Researcher: The target is glutathione peroxidase from Wallemia: MSAIAQLVEKTIADNVIAVFSKSYCPFCTRTKNLIKQLPVKPDNVAILELDERPDGADIQAYLLDKTGQRSVPNVFVKQQHIGGNDDFQAAHASGKIVQLLQGN

The starting antibody Fv, numbered sequentially along its heavy (H:) and light (L:) chains, is: VH: EVQLVESGGSVVQPGRALRLSCAASGITISKYYMYWVRQAPGKGLEWLGVITHILGKIYYADSVKGRFTISRDNSKNTLYLQMNSLRIEDTAVYYCAKVFETPYEPTLDMDVWGQGTTVTVSS VL: QSVLTQPRSVSGSPGQSVTISCTGTSSDVGRYNDVSWYQQHPGKAPKFMIYDNSKRASGVPDRFSGSKSGNTASLIISGLQAEDEADYYCSSHGAYARTVFGGGTQLTVL

Predicted structure:
């Protein structure tokens, strides 16, 4: 397993919410704002700003292979791939995100 | 020179199964995203799915998910499409294709296509 | 099934220019610089022509060009030749590794 694969898988495994993000992206900002409204401790949320890392492009390429999603934000909740901001907003509106956070 | 050659197309009855092959030369297919695309007679192009190269993950179009399976045999440098529970609407020319790579991010475009193999589903 | 809208057909005379449009939404064509164009002659496989809205694939003549404005991408063919008579498909991917093709445009050279 490559160092990039280990980093991505550990980030997802170790956190209730993992977001692969870019700091300048408005959709990433919307995702971060929604997370602030959720019943999750900040210590259980990992947000990686790919534009601020030298390995950011490699991380994004791995995520594309892993999930089929090329875009940011790329959101995982309880190790399940949720998708981008539109997917995350829709999953929240349907109650799926709160269900996942409650252990369902 | 990169070449993709599809084979295995035939005339089959509804409900039957068929396996298509895509033999590649000039590349090692396990290093590229590989695609299946079909085209019904007189119709447009329909993307069916992709197999990724790092993890070998497979993503399908909703129209074929659960009936079609993409796989590859790296020792034979060959991509496969297993088609089960064939329907009349699966009648088409089936193409395999290779992802177009750039030095930046990978595109998802298809720069090399095979010649196609024809599947006819009729009773 | 296609979310990318193309005219069914266009025509032009040798030496003229034609434009083939491909209209999607702000969440696909508008947001991403990933529109591609493929040429298909009867009985042949599609040929990769344009990518990233406007970049020519290897070996594609300069008379083929592409652009995008808002939610509409355009393939422009100048100096029409008889061999340009073909079907043309746009494509886009959006956020995911799923390719959406337009319905195709039949170009007739009169």
């Amino acid at each position: 397993m490559s160092a990039i694969a280990q980093l991505v898988e550990k980030t997802i495994a170790d956190n209730v919410i993992a977001v692969f993000s870019k700091s300048y992206c408005p959709f990433c900002t919307r995702t971060k704002n929604l997370i602030k409204q959720l019943p999750v401790k900040p210590d259980n949320v990992a947000i990686l700003e790919l534009d601020e890392r030298p390995d950011g492009a490699d991380i994004q390429a791995y995520l594309l292979d892993k999930t089929g999603q090329r875009s940011v934000p790329n959101v995982f909740v309880k190790q399940q791939h949720i998708g981008g901001n539109d997917d995350f907003q829709a999953a929240h509106a349907s109650g799926k995100i709160v269900q996942l956070l409650q252990g369902n | 020179e990169v070449q993709l050659v599809e084979s295995g197309g035939s005339v089959v009855q509804p409900g039957r199964a068929l396996r298509l092959s895509c033999a590649a030369s000039g590349i090692t297919i396990s290093k590229y995203y590989m695609y299946w695309v079909r085209q019904a007679p007189g119709k447009g192009l329909e993307w069916l799915g992709v197999i990724t190269h790092i993890l070998g993950k497979i993503y399908y179009a909703d129209s074929v998910k659960g009936r079609f399976t993409i796989s590859r045999d790296n020792s034979k440098n060959t991509l496969y499409l297993q088609m089960n529970s064939l329907r009349i609407e699966d009648t088409a020319v089936y193409y395999c294709a290779k992802v177009f790579e750039t030095p930046y991010e990978p595109t998802l475009d298809m720069d090399v296509w095979g010649q196609g193999t024809t599947v006819t589903v009729s009773s | 099934q296609s979310v990318l809208t193309q005219p069914r057909s266009v025509s032009g005379s040798p030496g003229q220019s034609v434009t083939i449009s491909c209209t999607g939404t702000s969440s696909d064509v508008g947001r991403y610089n990933d529109v591609s164009w493929y040429q298909q002659h009867p009985g042949k496989a599609p040929k990769f022509m344009i990518y990233d809205n406007s970049k020519r694939a290897s070996g594609v003549p300069d008379r083929f060009s592409g652009s995008k404005s808002g939610n509409t991408a355009s393939l422009i063919i100048s100096g029409l030749q008889a061999e340009d008579e073909a079907d043309y498909y746009c494509s886009s991917h959006g956020a995911y590794a799923r390719t959406v093709f337009g319905g195709g445009t039949q170009l007739t050279v009169l």

Modeller: All structures and outcomes here are computed predictions, with no experiment behind them.

Researcher: Does H:T52P make this a better binder?

Modeller: No, it is predicted to be much worse. H:T52 sits in CDR-H2, resting against the target's D65 and hydrogen bonding to it. The variant has no reliable pose. Proline lacks the hydroxyl and constrains the backbone, either of which could upset that contact.

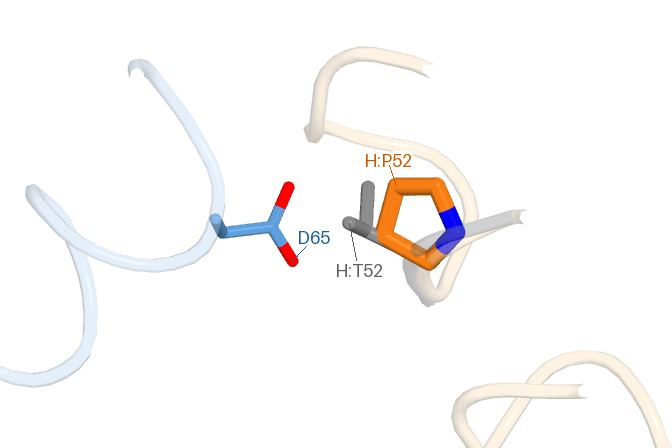
H:T52P overlaid on the baseline pose near target D65, with the old side chain gray, the new one orange and target residues blue. Only one of the repeated predictions is pictured each time, with dashes for its possible hydrogen bonds; a bond that most other predictions lack is treated as absent in the text.

Researcher: H:T52H, then: keep or toss?

Modeller: Toss; predicted binding falls sharply, and again no dependable pose emerges. Histidine can form hydrogen bonds, but its ring is much larger than threonine. I infer that the spot beside target D65 suits a small polar side chain.

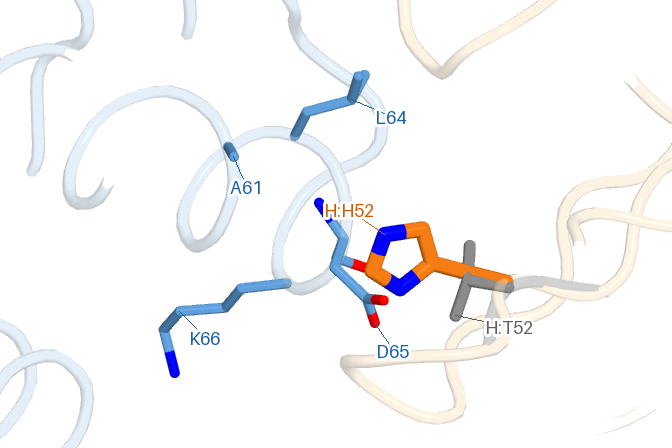
H:T52H overlaid on the baseline pose, with target A61, L64, D65 and K66.

Researcher: Would H:Y33D with H:Y59Q compromise the hold on the target?

Modeller: Yes, severely, by prediction. H:Y33 in CDR-H1 lies against target L64 and hydrogen bonds to the D65 backbone. H:Y59 in CDR-H2 covers target T67 and G68 and hydrogen bonds to the backbone from D65 to G68. With both rings gone, the binder cannot be placed confidently, though neither mutation can be singled out.

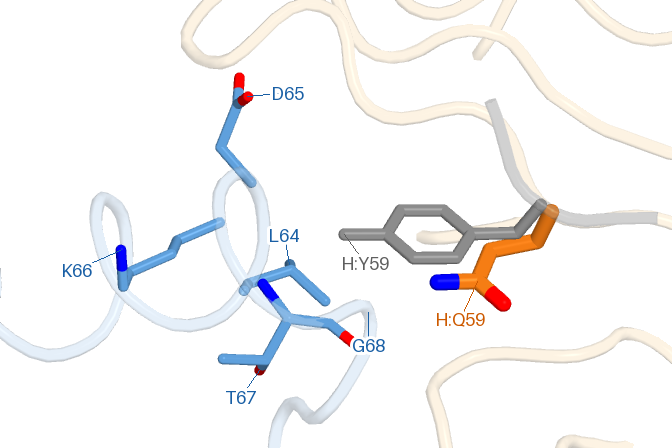
H:Y59Q overlaid on the baseline pose, with target L64 through G68.

Researcher: Is H:L108F worth synthesizing for tighter binding?

Modeller: No, it is expected to bind far worse. H:L108 in CDR-H3 only grazes target L64 and R70, yet phenylalanine leaves no trustworthy pose. Such light contact doesn't explain the loss, although the rigid ring may not fit.

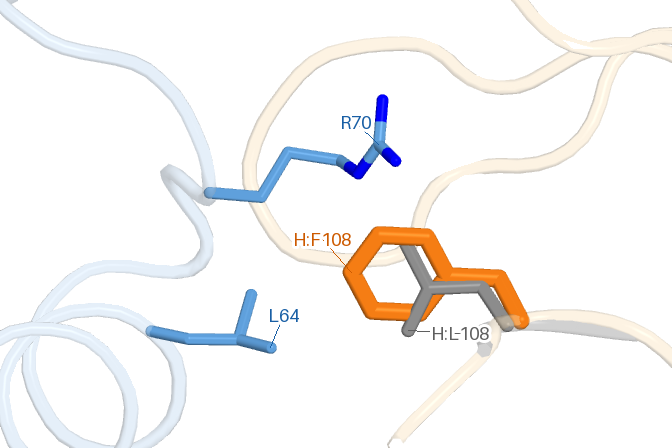
H:L108F overlaid on the baseline pose, with target L64 and R70.

Researcher: Do H:L55D and L:A97I together improve the binder?

Modeller: No, the modelled result is far worse, with no convincing pose. H:L55 in CDR-H2 nestles against target Y62, D65 and K66, and its backbone bonds to D65. L:A97 in CDR-L3 meets target G68 backbone to backbone. Aspartate might be repelled by D65, or isoleucine might crowd G68; this round can't tell which.

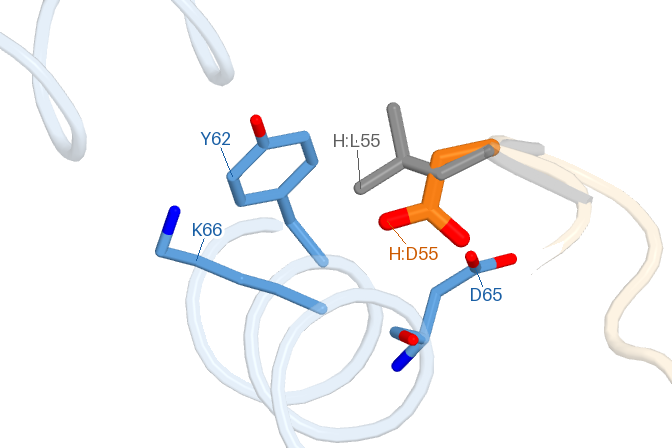
H:L55D overlaid on the baseline pose, with target Y62, D65 and K66.

Researcher: Keep or toss H:L55P plus H:Y59F?

Modeller: Toss; computed binding is much poorer and the pose becomes uncertain. Proline removes the backbone NH that H:L55 can offer target D65, while phenylalanine removes the hydroxyl that H:Y59 offers the target's backbone. Either could matter. The starting design remains the baseline.

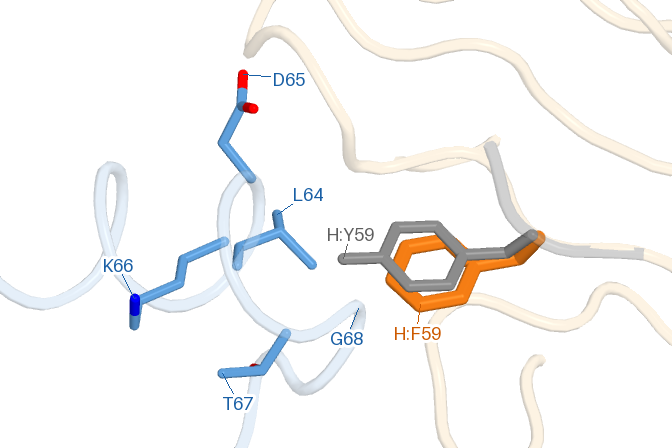
H:Y59F overlaid on the baseline pose, with target L64 through G68.

Researcher: Would H:G56D with H:T107S weaken the hold?

Modeller: Unlikely; the hold is predicted to tighten, and this becomes the baseline. Position H:56 in CDR-H2 merely brushes target D65 before and after. In CDR-H3, serine now lightly touches target R70, where threonine had no steady contact.

The larger shifts are elsewhere. H:Y33 gains packing and a hydrogen bond with target D65, and H:I54 reaches target A61, while L:G94 and L:A95 lose their backbone bonds to target R70, and L:A95 also to S71. The binder seems to settle toward its heavy chain, but neither mutation can take the credit alone.

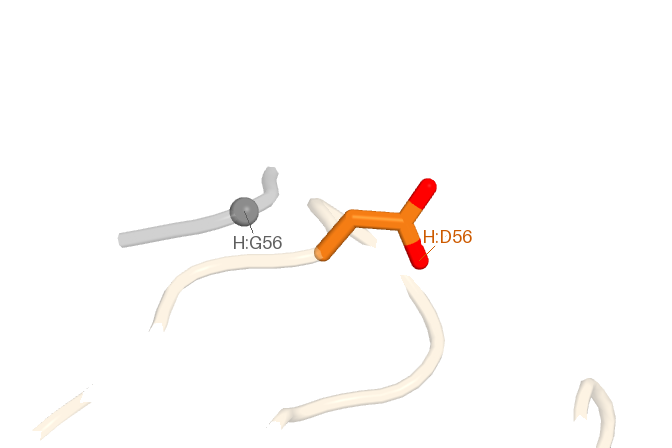
H:G56D, with no target residue close enough to be drawn.

Researcher: Is a variant with L:Y32F and L:Y96W worth making?

Modeller: No, it is predicted to bind much worse than the new baseline. L:Y32 in CDR-L1 leans on target F27, whereas phenylalanine makes no lasting contact. L:Y96 in CDR-L3 has a backbone bond with target G68, whereas tryptophan only skims T67 and G68. H:Y33 also loses a hydrogen bond to target D65, so even these aromatic swaps appear to disturb the wider fit.

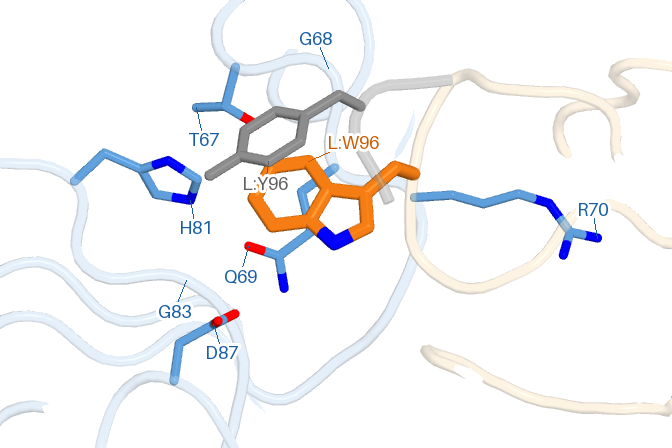
L:Y96W, with the old binder overlaid on the new pose, near target T67 through R70, H81, G83 and D87.

Researcher: Does H:H53N give a better binder?

Modeller: Yes, it is predicted to, and it joins the baseline. Histidine and asparagine at this CDR-H2 position both make only glancing contact with target D65, so the contacts don't explain the gain. Perhaps asparagine suits the loop's shape better.

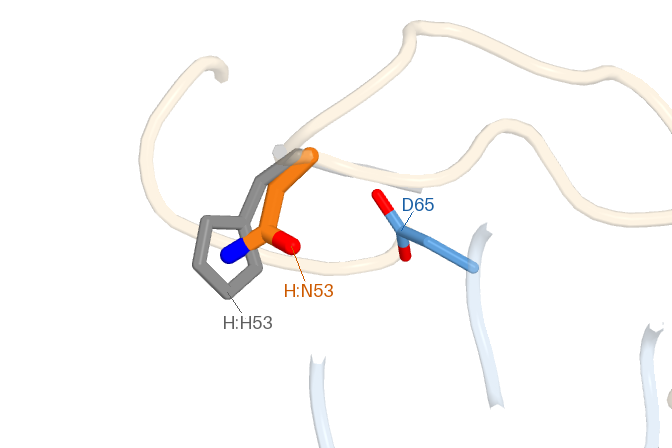
H:H53N beside target D65.

Researcher: And H:E105Y: keep or toss?

Modeller: Toss; modelled binding drops steeply. H:E105 in CDR-H3 forms salt bridges with K22 and R70, two positively charged residues on target loops. Neutral tyrosine loses both and hardly reaches R70. That patch appears to need a negative partner.

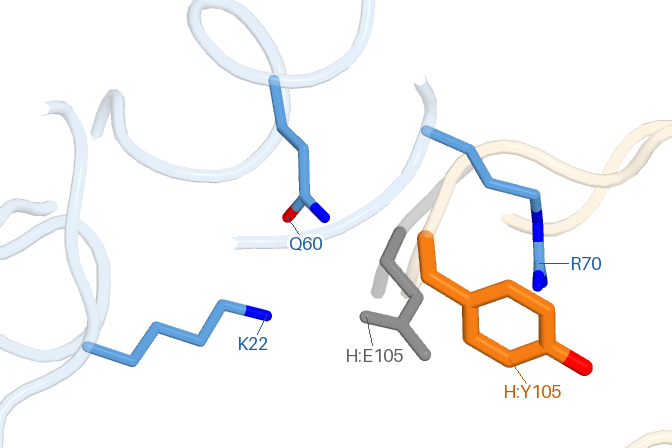
H:E105Y with target K22, Q60 and R70.

Researcher: Would H:I54H with H:S107Q loosen the hold?

Modeller: Yes, greatly, in the prediction, and no credible pose remains. H:I54 in CDR-H2 fits against A61, Y62 and D65 on the target's helix, with a backbone bond to D65. H:S107 just brushes target L64 and R70. A polar ring may suit the first site poorly, or glutamine may be too long for the second.

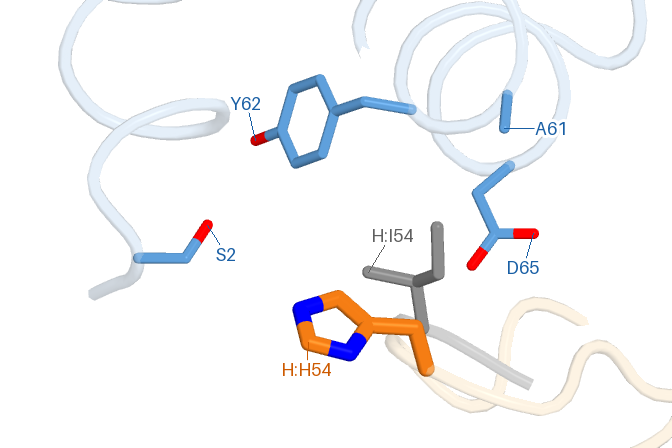
H:I54H overlaid on the baseline pose, with target S2, A61, Y62 and D65.

Researcher: Is H:I54W with H:P106Q worth synthesizing?

Modeller: No, expected binding is far weaker, and the binder takes a different pose. In the baseline, H:P106 in CDR-H3 tucks against target Q60, A61 and L64, with its backbone bonded to R70. Glutamine instead meets target K32, N33 and K36, while tryptophan leaves the A61–D65 patch for target E52. The compact nonpolar pair probably helps seat the binder on the helix, and the new contacts don't compensate.

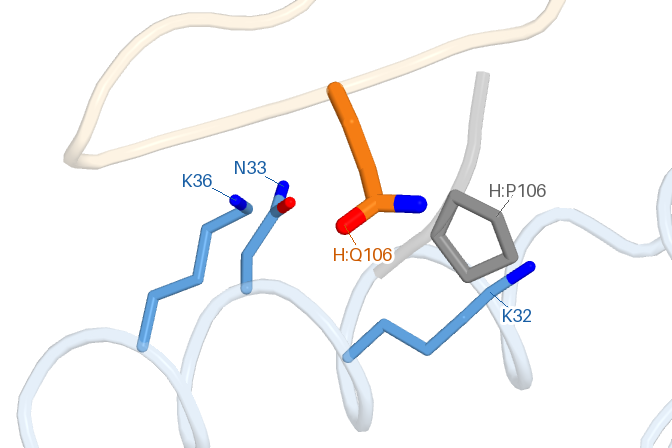
H:P106Q, with the old binder overlaid on the new pose, near target K32, N33 and K36.

Researcher: Does H:Y59G make the binder better?

Modeller: No, much worse by prediction, with no well-defined pose. Glycine gives up the ring lying over target T67 and G68 and the hydroxyl that can reach the backbone of D65, K66 and G68. As a lone mutation, it indicates that this side chain matters.

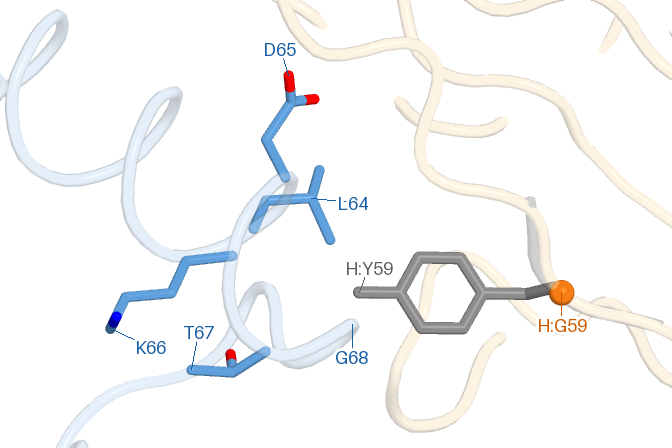
H:Y59G overlaid on the baseline pose, with target L64 through G68.

Researcher: Keep or toss H:S107T with L:Y96T?

Modeller: Toss; predicted binding is far poorer. Restoring threonine at H:107 loses the light touch on target L64 and R70, and L:96 stays marginal, moving from target T67 and G68 to G68 through R70. L:A95 regains its backbone bond with R70, but H:E105 and H:P106 lose their bonds to that arginine, and H:P106 leaves target Q60. This suggests that R70 is better held by CDR-H3, though the two mutations can't be separated.

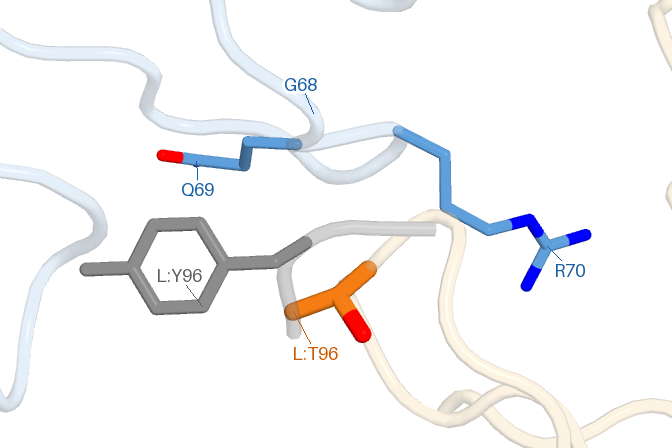
L:Y96T, with the old binder overlaid on the new pose, near target G68, Q69 and R70.

Researcher: Would H:N53V with L:Y96F compromise the hold?

Modeller: Yes, the computed hold is far weaker, with no reliable placement. H:N53 only grazes target D65, and L:Y96 only grazes target T67 and G68, so direct contacts explain little. Both mutations remove polar groups that may support the loops.

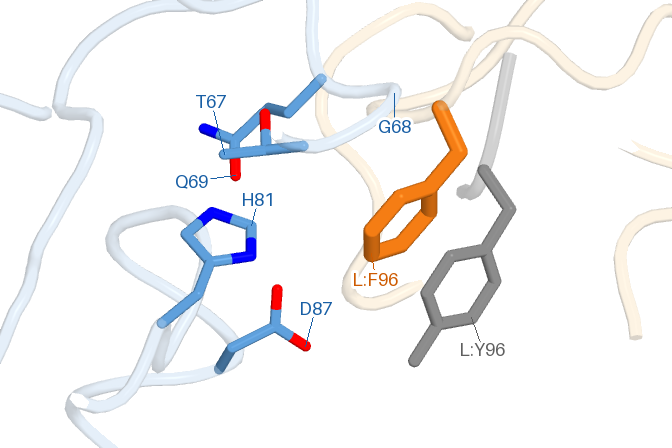
L:Y96F overlaid on the baseline pose, with target T67, G68, Q69, H81 and D87.

Researcher: Is H:Y59F on its own worth making?

Modeller: No, it is predicted to bind much worse. The ring still rests on target T67 and G68, but the hydrogen bonds to the backbone of D65, K66 and G68 disappear. Only the hydroxyl is removed, so packing alone seems insufficient, consistent with the other replacements here.

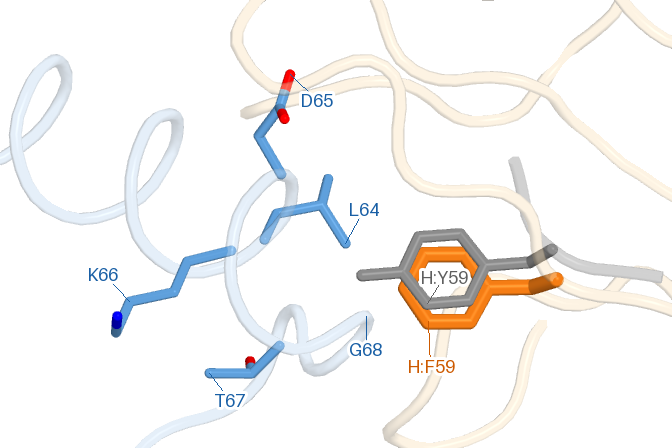
H:Y59F with target L64 through G68.

Researcher: Which design comes out best overall?

Modeller: The one carrying H:H53N, H:G56D and H:T107S. It is predicted to bind far better than the start, with moderate confidence in its interface: VH: EVQLVESGGSVVQPGRALRLSCAASGITISKYYMYWVRQAPGKGLEWLGVITNILDKIYYADSVKGRFTISRDNSKNTLYLQMNSLRIEDTAVYYCAKVFETPYEPSLDMDVWGQGTTVTVSS VL: QSVLTQPRSVSGSPGQSVTISCTGTSSDVGRYNDVSWYQQHPGKAPKFMIYDNSKRASGVPDRFSGSKSGNTASLIISGLQAEDEADYYCSSHGAYARTVFGGGTQLTVL

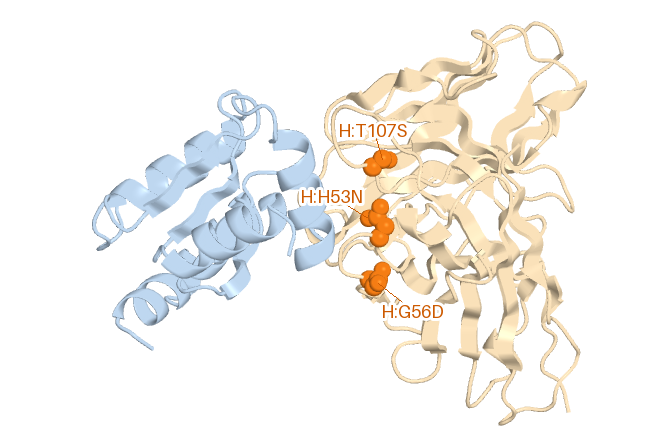
The final complex, with the target pale blue, the binder pale orange and the mutated side chains as orange spheres.

Researcher: What does this target want from a binder?

Modeller: The predictions favor gripping the target's helix around D65 and the loop through R70. Single mutations support small, polar threonine at H:52 for D65, tyrosine with its hydroxyl at H:59 for the exposed backbone, an acid at H:105 for K22 and R70, and leucine over phenylalanine at H:108 beside L64.

Paired mutations suggest, less firmly, keeping H:Y33 on L64, nonpolar H:I54, H:L55 and H:P106 against the helix, and small L:A97 at G68. H:K57 bonds to the K66 backbone and L:D34 pairs with R70, though neither is varied here.

The predicted gains come from the margins, with small polar side chains at H:53, H:56 and H:107. The predictions argue against adding bulk at close contacts, putting proline in CDR-H2, or removing the hydroxyls and charge that anchor the interface.